User: My target is a response regulator from Ferrovibrio, possibly just one domain of it. How does my starting antibody Fv sit on it?

Target: MARILVIDDNPEFREILRAHLEATGHHTVLASNGEEGLAALERGDLDMVLTDILMPRRDGVEVLRETKRRWPGLPVIAISGGGWIKATELLGMAERLGADQVLQKPVRRDALIKAVDEALQANLKKQA

Starting design: VH: QVQLVQSGAEVKKPGASVKVSCKASGYIRLFAHIHWVRQAPGQGLEWMGRIQFVLGVTKYAPRLQDRVTMTRDTSTSTVYMELSSLRSEDTAVYYCARSSLLGRGMKHWGQGTTVTVSS VL: DVVMTQSPLSLPVTLGQPASISCKSSQSLLDDEGRTLLNWFQQRPGQSPRRLIYEASNRSSGVPDRFSGSGSGTDFTLKISRVEAEDVGVYYCMQNLQSPYTFGQGTRLEIK

The predicted pose of the binder on its target:
């Protein structure tokens, strides 16, 4: 079980992410914008960040970069917009953003849980 | 906010063992390590080792590795440090402390547990 | 083991004046990711240690801005810009680059 910060300005999508994550035993902390997200990170006690990078004014990209700068051991999963993207392009996007993984909308439950589990396990082993 | 609460003071004879507990009253992060640090009377700080709370992976100071064992119980959010073959020089205050991010020192400290080893 | 050497070991300071504590490591504390793994702790009389600085220069939350850390490689400094009565205690540097993690001997700060 992990405590996961979910940053998305769309309340319906944010609730979908919360429901998927909590159904598998994770605890979620919700933020509607980058400022709220960074405030939650300042309070601590978070294991992962999921952030939509499509938020206005590049707010999601800024949160991702600031999170990696200030909390480099904290896994971050970026959520990108819809459309078809090849797996190699997703890996390239993750590298450029500094994210541990990138998911594209619509986010399927199984893909979300797999990405979360893989990011948590990789960082647990790295930090052991 | 995490608080670390340690078990009470112990008086032991040379050759005995002591087991000190450290209970977190808040959420322990998945990546957190619990460290043990001791301080002999009037002396500085000595790092004894750490345990990664989720995986149970330990790393001990080489000077103590033959006598120290650290364990955890995830269901009660408790970490234990056991030191065997006690000597008078093991008389100290024993602290547990949590580090939350890789590469950062211990931010949250327990209140300390006094262990006195005397005949 | 990485040896951490503090100076001075005793530091009497007049209230309101600056204080400076040196810490030297026997080897570089820079890791593969460009972080300098040096921490400063304060221990007030009768209390548990409190982290002041992590990664050489980053102030922990809740620590007054009169405390600052600097340095790189093997030479590090903790500064208090204006000493207050509550700053009395022992200050320790610590490296967490490699096991065993090691502390300096401590610097006892006292008000003259």
């Amino acid at each position: 079980m992990a405590r996961i910060l979910v940053i998305d300005d769309n309340p319906e999508f944010r609730e979908i992410l919360r429901a998927h994550l909590e159904a598998t035993g994770h605890h979620t902390v919700l933020a509607s914008n980058g400022e709220e997200g960074l405030a939650a990170l300042e309070r601590g006690d978070l294991d992962m960040v999921l952030t939509d990078i499509l938020m206005p004014r590049r707010d999601g990209v800024e949160v991702l970069r600031e999170t990696k700068r200030r909390w480099p051991g904290l896994p971050v999963i970026a959520i990108s917009g819809g459309g078809w993207i090849k797996a190699t392009e997703l890996l390239g996007m993750a590298e450029r953003l500094g994210a541990d993984q990138v998911l594209q909308k619509p986010v399927r439950r199984d893909a979300l849980i797999k990405a979360v589990d893989e990011a948590l396990q990789a960082n647990l082993k790295k930090q052991a | 906010q995490v608080q670390l609460v340690q078990s009470g003071a112990e008086v032991k004879k040379p050759g005995a063992s002591v087991k000190v507990s450290c209970k977190a009253s808040g959420y322990i992060r998945l990546f957190a390590h619990i460290h043990w640090v001791r301080q002999a009377p009037g002396q500085g700080l000595e790092w004894m080792g750490r345990i990664q709370f989720v995986l149970g992976v330990t790393k001990y100071a080489p000077r103590l590795q033959d006598r120290v064992t650290m364990t955890r119980d995830t269901s009660t959010s408790t970490v234990y440090m056991e030191l065997s073959s006690l000597r008078s020089e093991d008389t100290a205050v024993y602290y547990c402390a949590r580090s939350s991010l890789l590469g950062r020192g211990m931010k949250h400290w327990g209140q300390g547990t006094t262990v006195t080893v005397s005949s | 083991d990485v040896v951490m050497t503090q100076s001075p070991l005793s530091l009497p300071v007049t209230l309101g004046q600056p204080a400076s504590i040196s810490c030297k490591s026997s080897q570089s504390l820079l890791d593969d990711e460009g972080r300098t793994l040096l921490n400063w702790f304060q221990q007030r009389p009768g209390q548990s240690p409190r982290r002041l600085i992590y990664e050489a220069s980053n102030r922990s939350s809740g620590v007054p801005d009169r405390f600052s850390g600097s340095g790189s490689g093997t030479d590090f400094t903790l500064k208090i810009s204006r000493v207050e009565a509550e700053d009395v205690g022992v200050y320790y540097c610590m490296q967490n680059l490699q096991s065993p993690y090691t502390f300096g001997q401590g610097t006892r700060l006292e008000i003259k």

Advisor: Mostly through its VH loops. Numbering sequentially along each chain, VH Tyr27, Arg29, Leu30 and Phe31 in CDR-H1 gather around the target's Asp45 to Asp47 loop, with Phe31 also reaching the C-terminal helix. CDR-H2 lies against target Leu124 and Ala128, while CDR-H3 meets Asp45, Arg70, Trp71 and Gln127. VL Arg35 rests on target Pro72.

All structures and outcomes here are computed predictions, plausible but untested by experiment.

User: What happens with VH Phe31 to His plus VH Leu102 to Trp?

Advisor: Phe31 touches target Asp47, Pro75, Asn123, Leu124 and Gln127, and the Leu102 backbone hydrogen-bonds to Gln127. This step is predicted to weaken binding, so the parent sequence, meaning the best design so far, stays. The variant has no reliable pose, though histidine may be too polar for this partly hydrophobic patch.

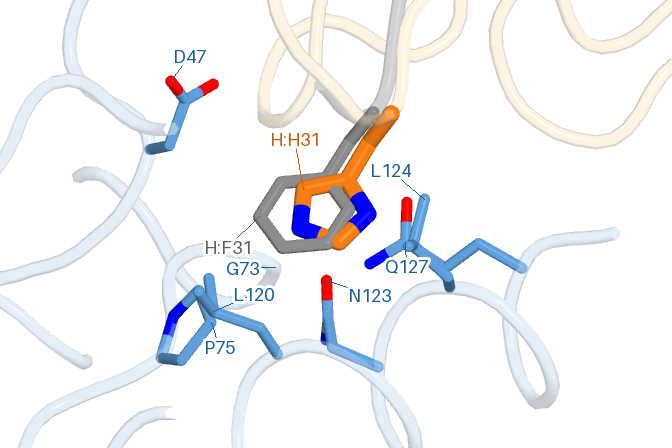
VH Phe31 to His, with the old side chain gray, the new one orange, and target residues including Pro75 and Leu124 blue. Throughout, dashed lines are the polar contacts of just the one model drawn; some don't hold up in repeat predictions, and the text doesn't count them.

User: And VH Tyr27 to Trp?

Advisor: Tyr27 lies against target Arg3 and hydrogen-bonds to Asp47. The modelled interface deteriorates. The new contacts are uncertain, but losing the tyrosine hydroxyl could cost that bond.

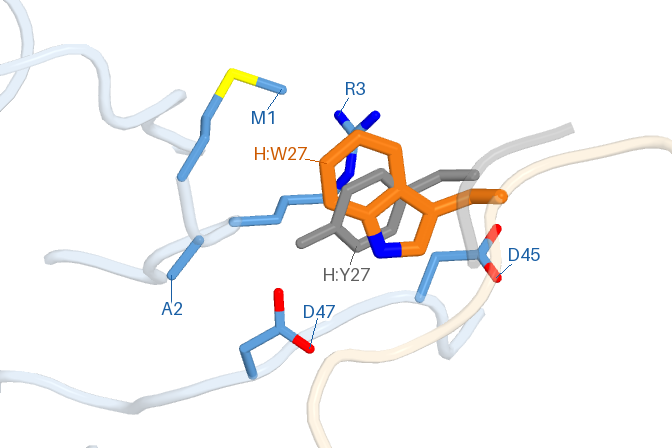
VH Tyr27 to Trp beside target Arg3 and Asp47.

User: What about VH Leu30 to Lys with VH Leu102 to Lys?

Advisor: Leu30 nestles among target Met1, Ala2 and Leu120, its backbone bonded to Asp47, while Leu102 meets Gln127. The pair is predicted to diminish binding. No dependable structure emerges, but a charge probably suits Leu30's nonpolar surroundings poorly.

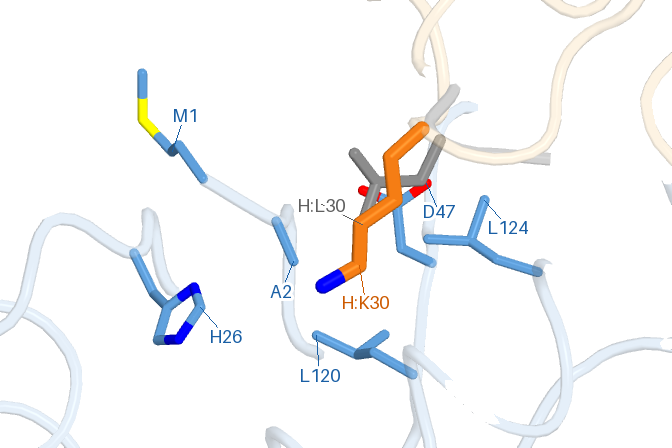
VH Leu30 to Lys, overlaid on the parent's pose, near target Ala2 and Leu120.

User: Suppose the swaps are VH Tyr27 to His and VH Leu30 to Asp.

Advisor: Both original residues hydrogen-bond to target Asp47. Predicted binding weakens, and the variant cannot be placed with confidence. Repulsion between the new aspartate and Asp47 is one possible cause.

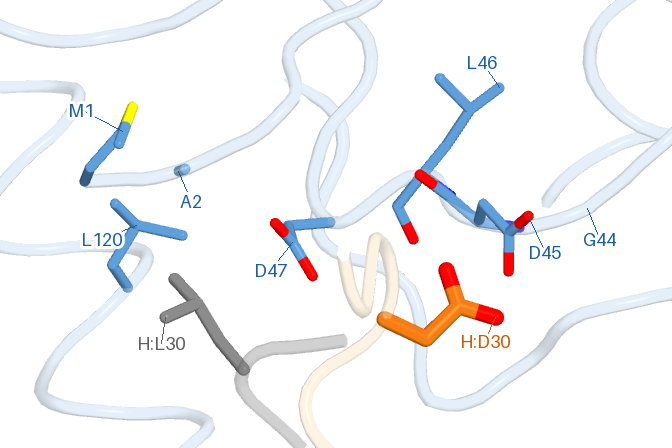
VH Leu30 to Asp, overlaid on the parent's pose, near target Asp45 and Asp47.

User: How do VH Arg29 to Val and VH Leu30 to Phe fare?

Advisor: Arg29 touches target Asp45 and bonds to the Leu46 backbone, and Leu30 sits against Ala2 and Leu120. Here the modelled interface deteriorates. The geometry is unresolved, but valine cannot make arginine's side-chain bonds, and phenylalanine may crowd its site.

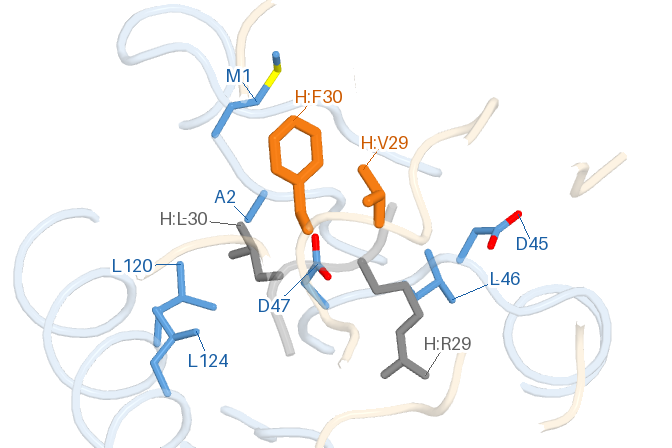
VH Arg29 to Val and Leu30 to Phe, overlaid on the parent's pose, with target Asp45, Leu46 and Leu120.

User: What of VH Leu30 to Gly with VH Leu101 to Val?

Advisor: Leu30 covers the target's Ala2 and Leu120 patch, and Leu101 in CDR-H3 leans on Trp71. The step is predicted to weaken binding. Both swaps remove hydrophobic surface, a plausible cost, though there is no trustworthy pose to confirm it.

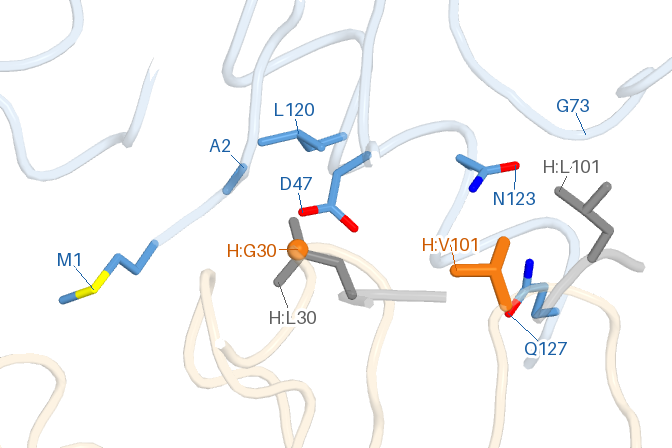
VH Leu30 to Gly and Leu101 to Val, with target Ala2, Gly73 and Leu120.

User: And VH Val57 to Phe alone?

Advisor: Val57 in CDR-H2 touches the target's terminal Ala128. Binding is predicted to diminish. Where the ring goes is unclear, but it may be too bulky for this edge of the site.

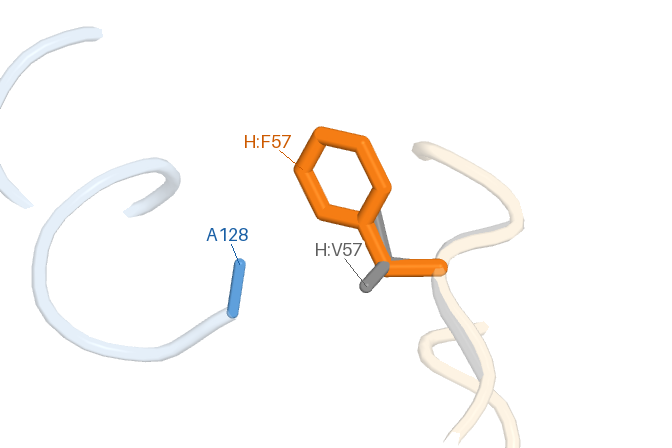
VH Val57 to Phe, overlaid on the parent's pose, beside target Ala128.

User: What do VH Tyr27 to Arg and VH Leu55 to Lys do?

Advisor: Tyr27 contacts target Arg3 and Asp47, and Leu55 in CDR-H2 rests on Leu124. The modelled interface deteriorates, leaving no settled pose. Positive charges may be unwelcome beside Arg3 and the nonpolar Leu124.

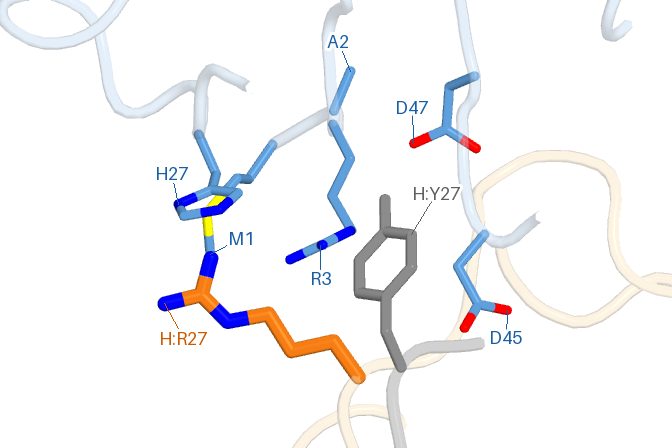
VH Tyr27 to Arg, overlaid on the parent's pose, near target Arg3 and Asp47.

User: How about VH Leu30 to Phe with VH Arg104 to Asn?

Advisor: Leu30 fits against target Ala2 and Leu120, while Arg104 in CDR-H3 bonds to the Arg70 backbone. Together the swaps are predicted to weaken binding. With the new contacts undetermined, either crowding by the ring or asparagine's short reach could be responsible.

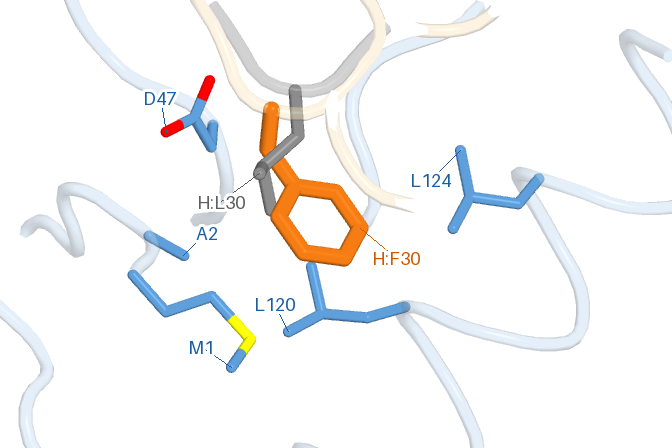
VH Leu30 to Phe among target Met1, Ala2 and Leu120.

User: And VH Val57 to Leu?

Advisor: Val57's partner is target Ala128. This swap is predicted to diminish binding, so the starting design remains the parent sequence. The pose is doubtful, but as with phenylalanine, the result suggests that a compact residue fits better here.

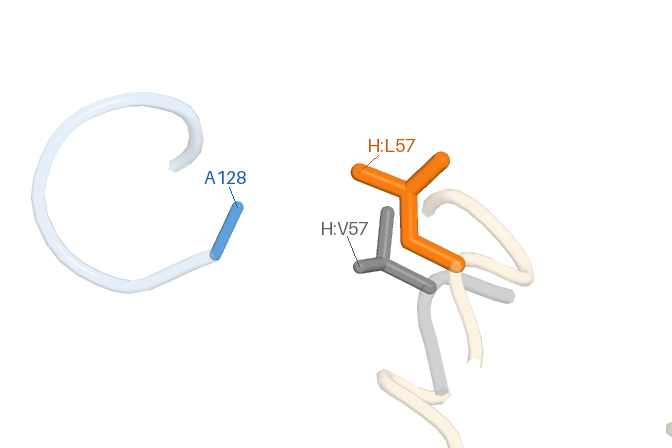
VH Val57 to Leu beside target Ala128.

User: What about VH Ser100 to Trp with VL Glu33 to Tyr?

Advisor: Neither Ser100 in CDR-H3 nor Glu33 in CDR-L1 holds a steady contact with the target. The modelled interface improves greatly, and this becomes the parent sequence.

VH Trp100 lies against target Gly44, Asp45, Leu46, Trp71 and Leu74 and hydrogen-bonds to the Leu46 backbone. VL Tyr33 rests on target Pro72. Elsewhere, VH Arg29 takes over target Arg3 and Asp47 from VH Tyr27, and VH Phe31 gains Leu120. The indole probably fills unused space between two target loops, although this step cannot divide the credit between the swaps.

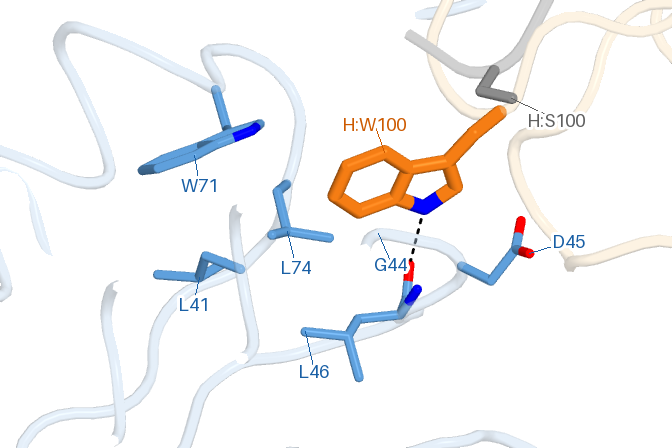
VH Ser100 to Trp among target Leu46, Trp71 and Leu74.

User: What follows from VH Phe31 to Val and VH Arg98 to Asn?

Advisor: Phe31 spans target Asp47, Pro75 and the C-terminal helix, and Arg98 in CDR-H3 forms a salt bridge with Asp45. Predicted binding weakens sharply. No credible pose results, but giving up both a broad ring and a charge pair is a likely explanation.

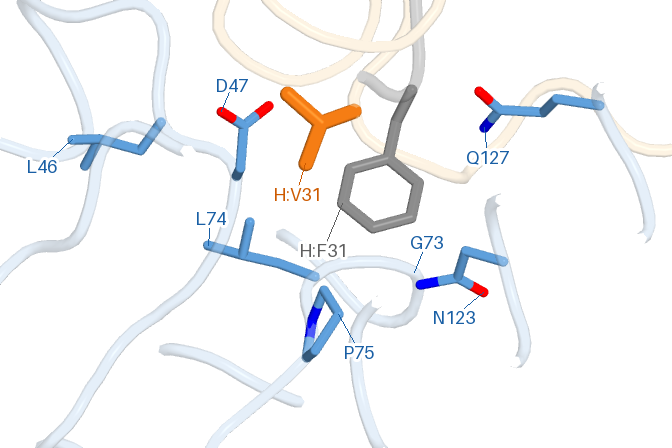
VH Phe31 to Val near target Asp47, Pro75 and Asn123.

User: And VH Phe31 to Tyr with VL Arg35 to Tyr?

Advisor: Phe31 occupies that same site, and VL Arg35 touches target Pro72. The modelled interface deteriorates severely, and the arrangement is uncertain. The Phe31 site may lack room for a hydroxyl, though the VL swap could equally be responsible.

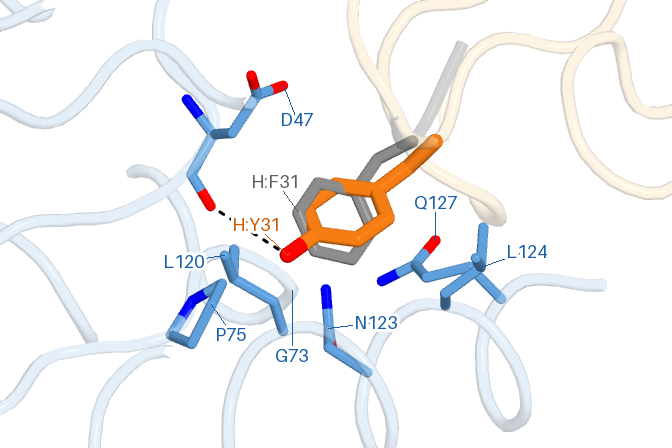
VH Phe31 to Tyr near target Pro75, Leu120 and Asn123.

User: How does VH Arg104 to Gln do?

Advisor: In the current parent sequence, Arg104 leans on target Trp71. The swap is predicted to strengthen binding and is carried forward. Gln104 only grazes target Arg70 and Trp71, so its own contacts explain little. VL Arg35 gains a hydrogen bond to the Arg70 backbone, perhaps because a smaller, neutral neighbour lets it approach.

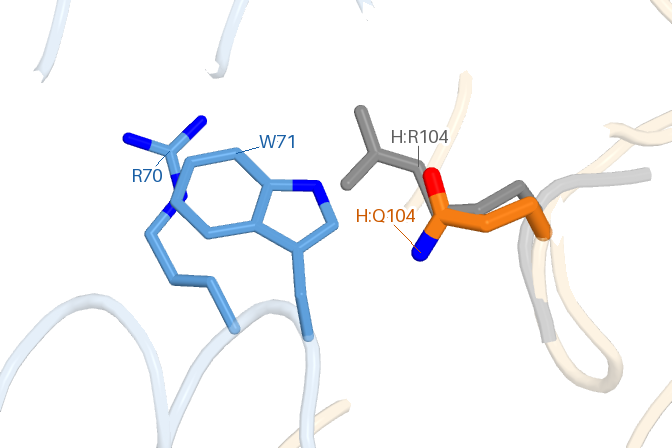
VH Arg104 to Gln beside target Arg70 and Trp71.

User: What about VH Leu30 to Ile with VH Trp100 to Phe?

Advisor: Leu30 touches target Ala2, Asp47 and Leu120, while Trp100 bridges from the Gly44 to Leu46 stretch across to Trp71 and Leu74. The step is predicted to diminish binding and is not kept.

Ile30 retains leucine's contacts and adds target Leu124, but Phe100 holds only Leu74. VH Arg98 loses its salt bridge, VH Tyr27 reclaims target Arg3 and Asp47, and VH Arg29 shifts to the Leu46 backbone. The smaller ring seems the likelier cause.

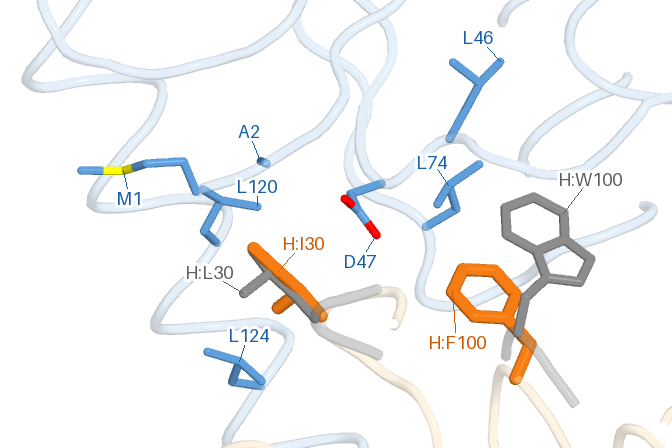
VH Leu30 to Ile and Trp100 to Phe, with target Asp47, Leu74 and Leu120.

User: And VH Val57 to Ile with VH Trp100 to Leu?

Advisor: Val57 meets target Ala128, and Trp100 sits between the two target loops. The modelled interface deteriorates greatly, so the parent sequence stands. No firm pose is available, but leucine probably cannot span the gap as an indole does, and enlarging Val57 may add to the cost.

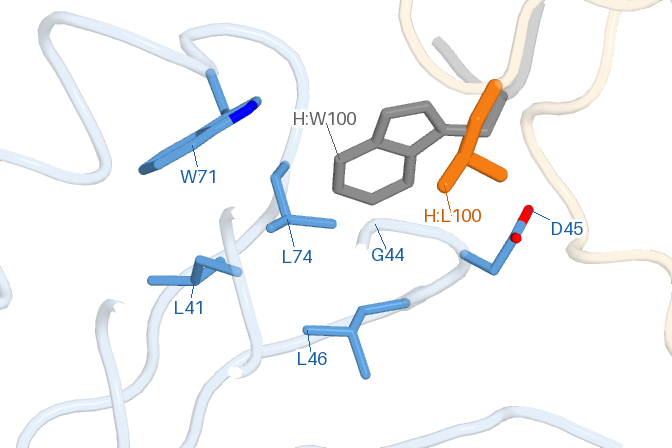
VH Trp100 to Leu, overlaid on the parent's pose, among target Leu46, Trp71 and Leu74.

User: What do VH Arg29 to Ser and VH Gln52 to Trp do?

Advisor: Arg29 now touches target Arg3 and Asp45 and forms a salt bridge with Asp47. Gln52 in CDR-H2 just brushes Leu124, Gln127 and Ala128. The pair is predicted to boost binding, and both swaps are kept.

Trp52 settles against those same C-terminal residues, while Ser29 retains only Asp45. VH Tyr27 regains target Arg3 and its bond to Asp47, whereas VH Phe31 loses Leu120 and VH Val57 loses Ala128. Tryptophan may cover the helix end better, and serine may make room for Tyr27, but neither effect is isolated.

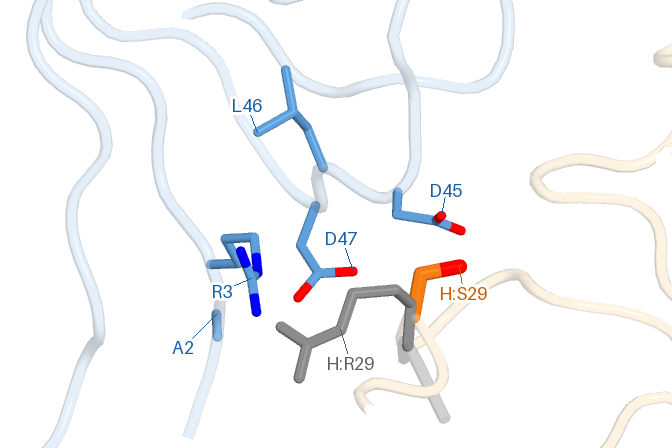
VH Arg29 to Ser near target Arg3, Asp45 and Asp47.

User: Which design is best overall?

Advisor: The one combining VH Ser29, Trp52, Trp100 and Gln104 with VL Tyr33. It is predicted to bind far better than the start, and its interface is modelled with confidence.

Final design: VH: QVQLVQSGAEVKKPGASVKVSCKASGYISLFAHIHWVRQAPGQGLEWMGRIWFVLGVTKYAPRLQDRVTMTRDTSTSTVYMELSSLRSEDTAVYYCARSWLLGQGMKHWGQGTTVTVSS VL: DVVMTQSPLSLPVTLGQPASISCKSSQSLLDDYGRTLLNWFQQRPGQSPRRLIYEASNRSSGVPDRFSGSGSGTDFTLKISRVEAEDVGVYYCMQNLQSPYTFGQGTRLEIK

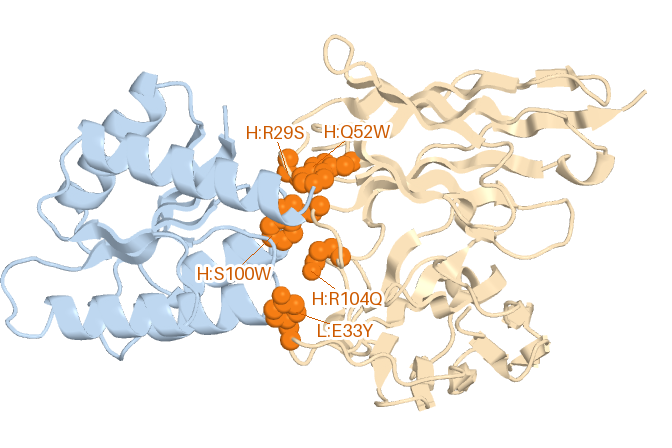
The whole final complex, with the target pale blue, the binder pale orange, and side chains that differ from the start as orange spheres.

User: So what does this target want from a binder?

Advisor: The predictions favor broad aromatic packing supported by polar anchors. They favor tryptophan at VH 100 between target Leu46, Trp71 and Leu74, tryptophan at VH 52 on the helix end, and tyrosine at VL 33 on Pro72, though each arrives alongside another swap. Around target Asp47, they favor VH Tyr27 for its hydrogen bond, with VH Leu30 and Phe31 covering the neighbouring nonpolar surface. VH Arg98 pairs with target Asp45, and VH Leu101 adds packing at Trp71. Near the target's Arg70 backbone, glutamine suits VH 104 better than arginine does, and a small serine suffices at VH 29.

They disfavor tryptophan at VH 27 and larger residues at VH 57. On the less direct evidence of paired swaps, they also argue against shrinking VH Trp100, replacing VH Phe31, or putting a charge, a ring or glycine at VH 30.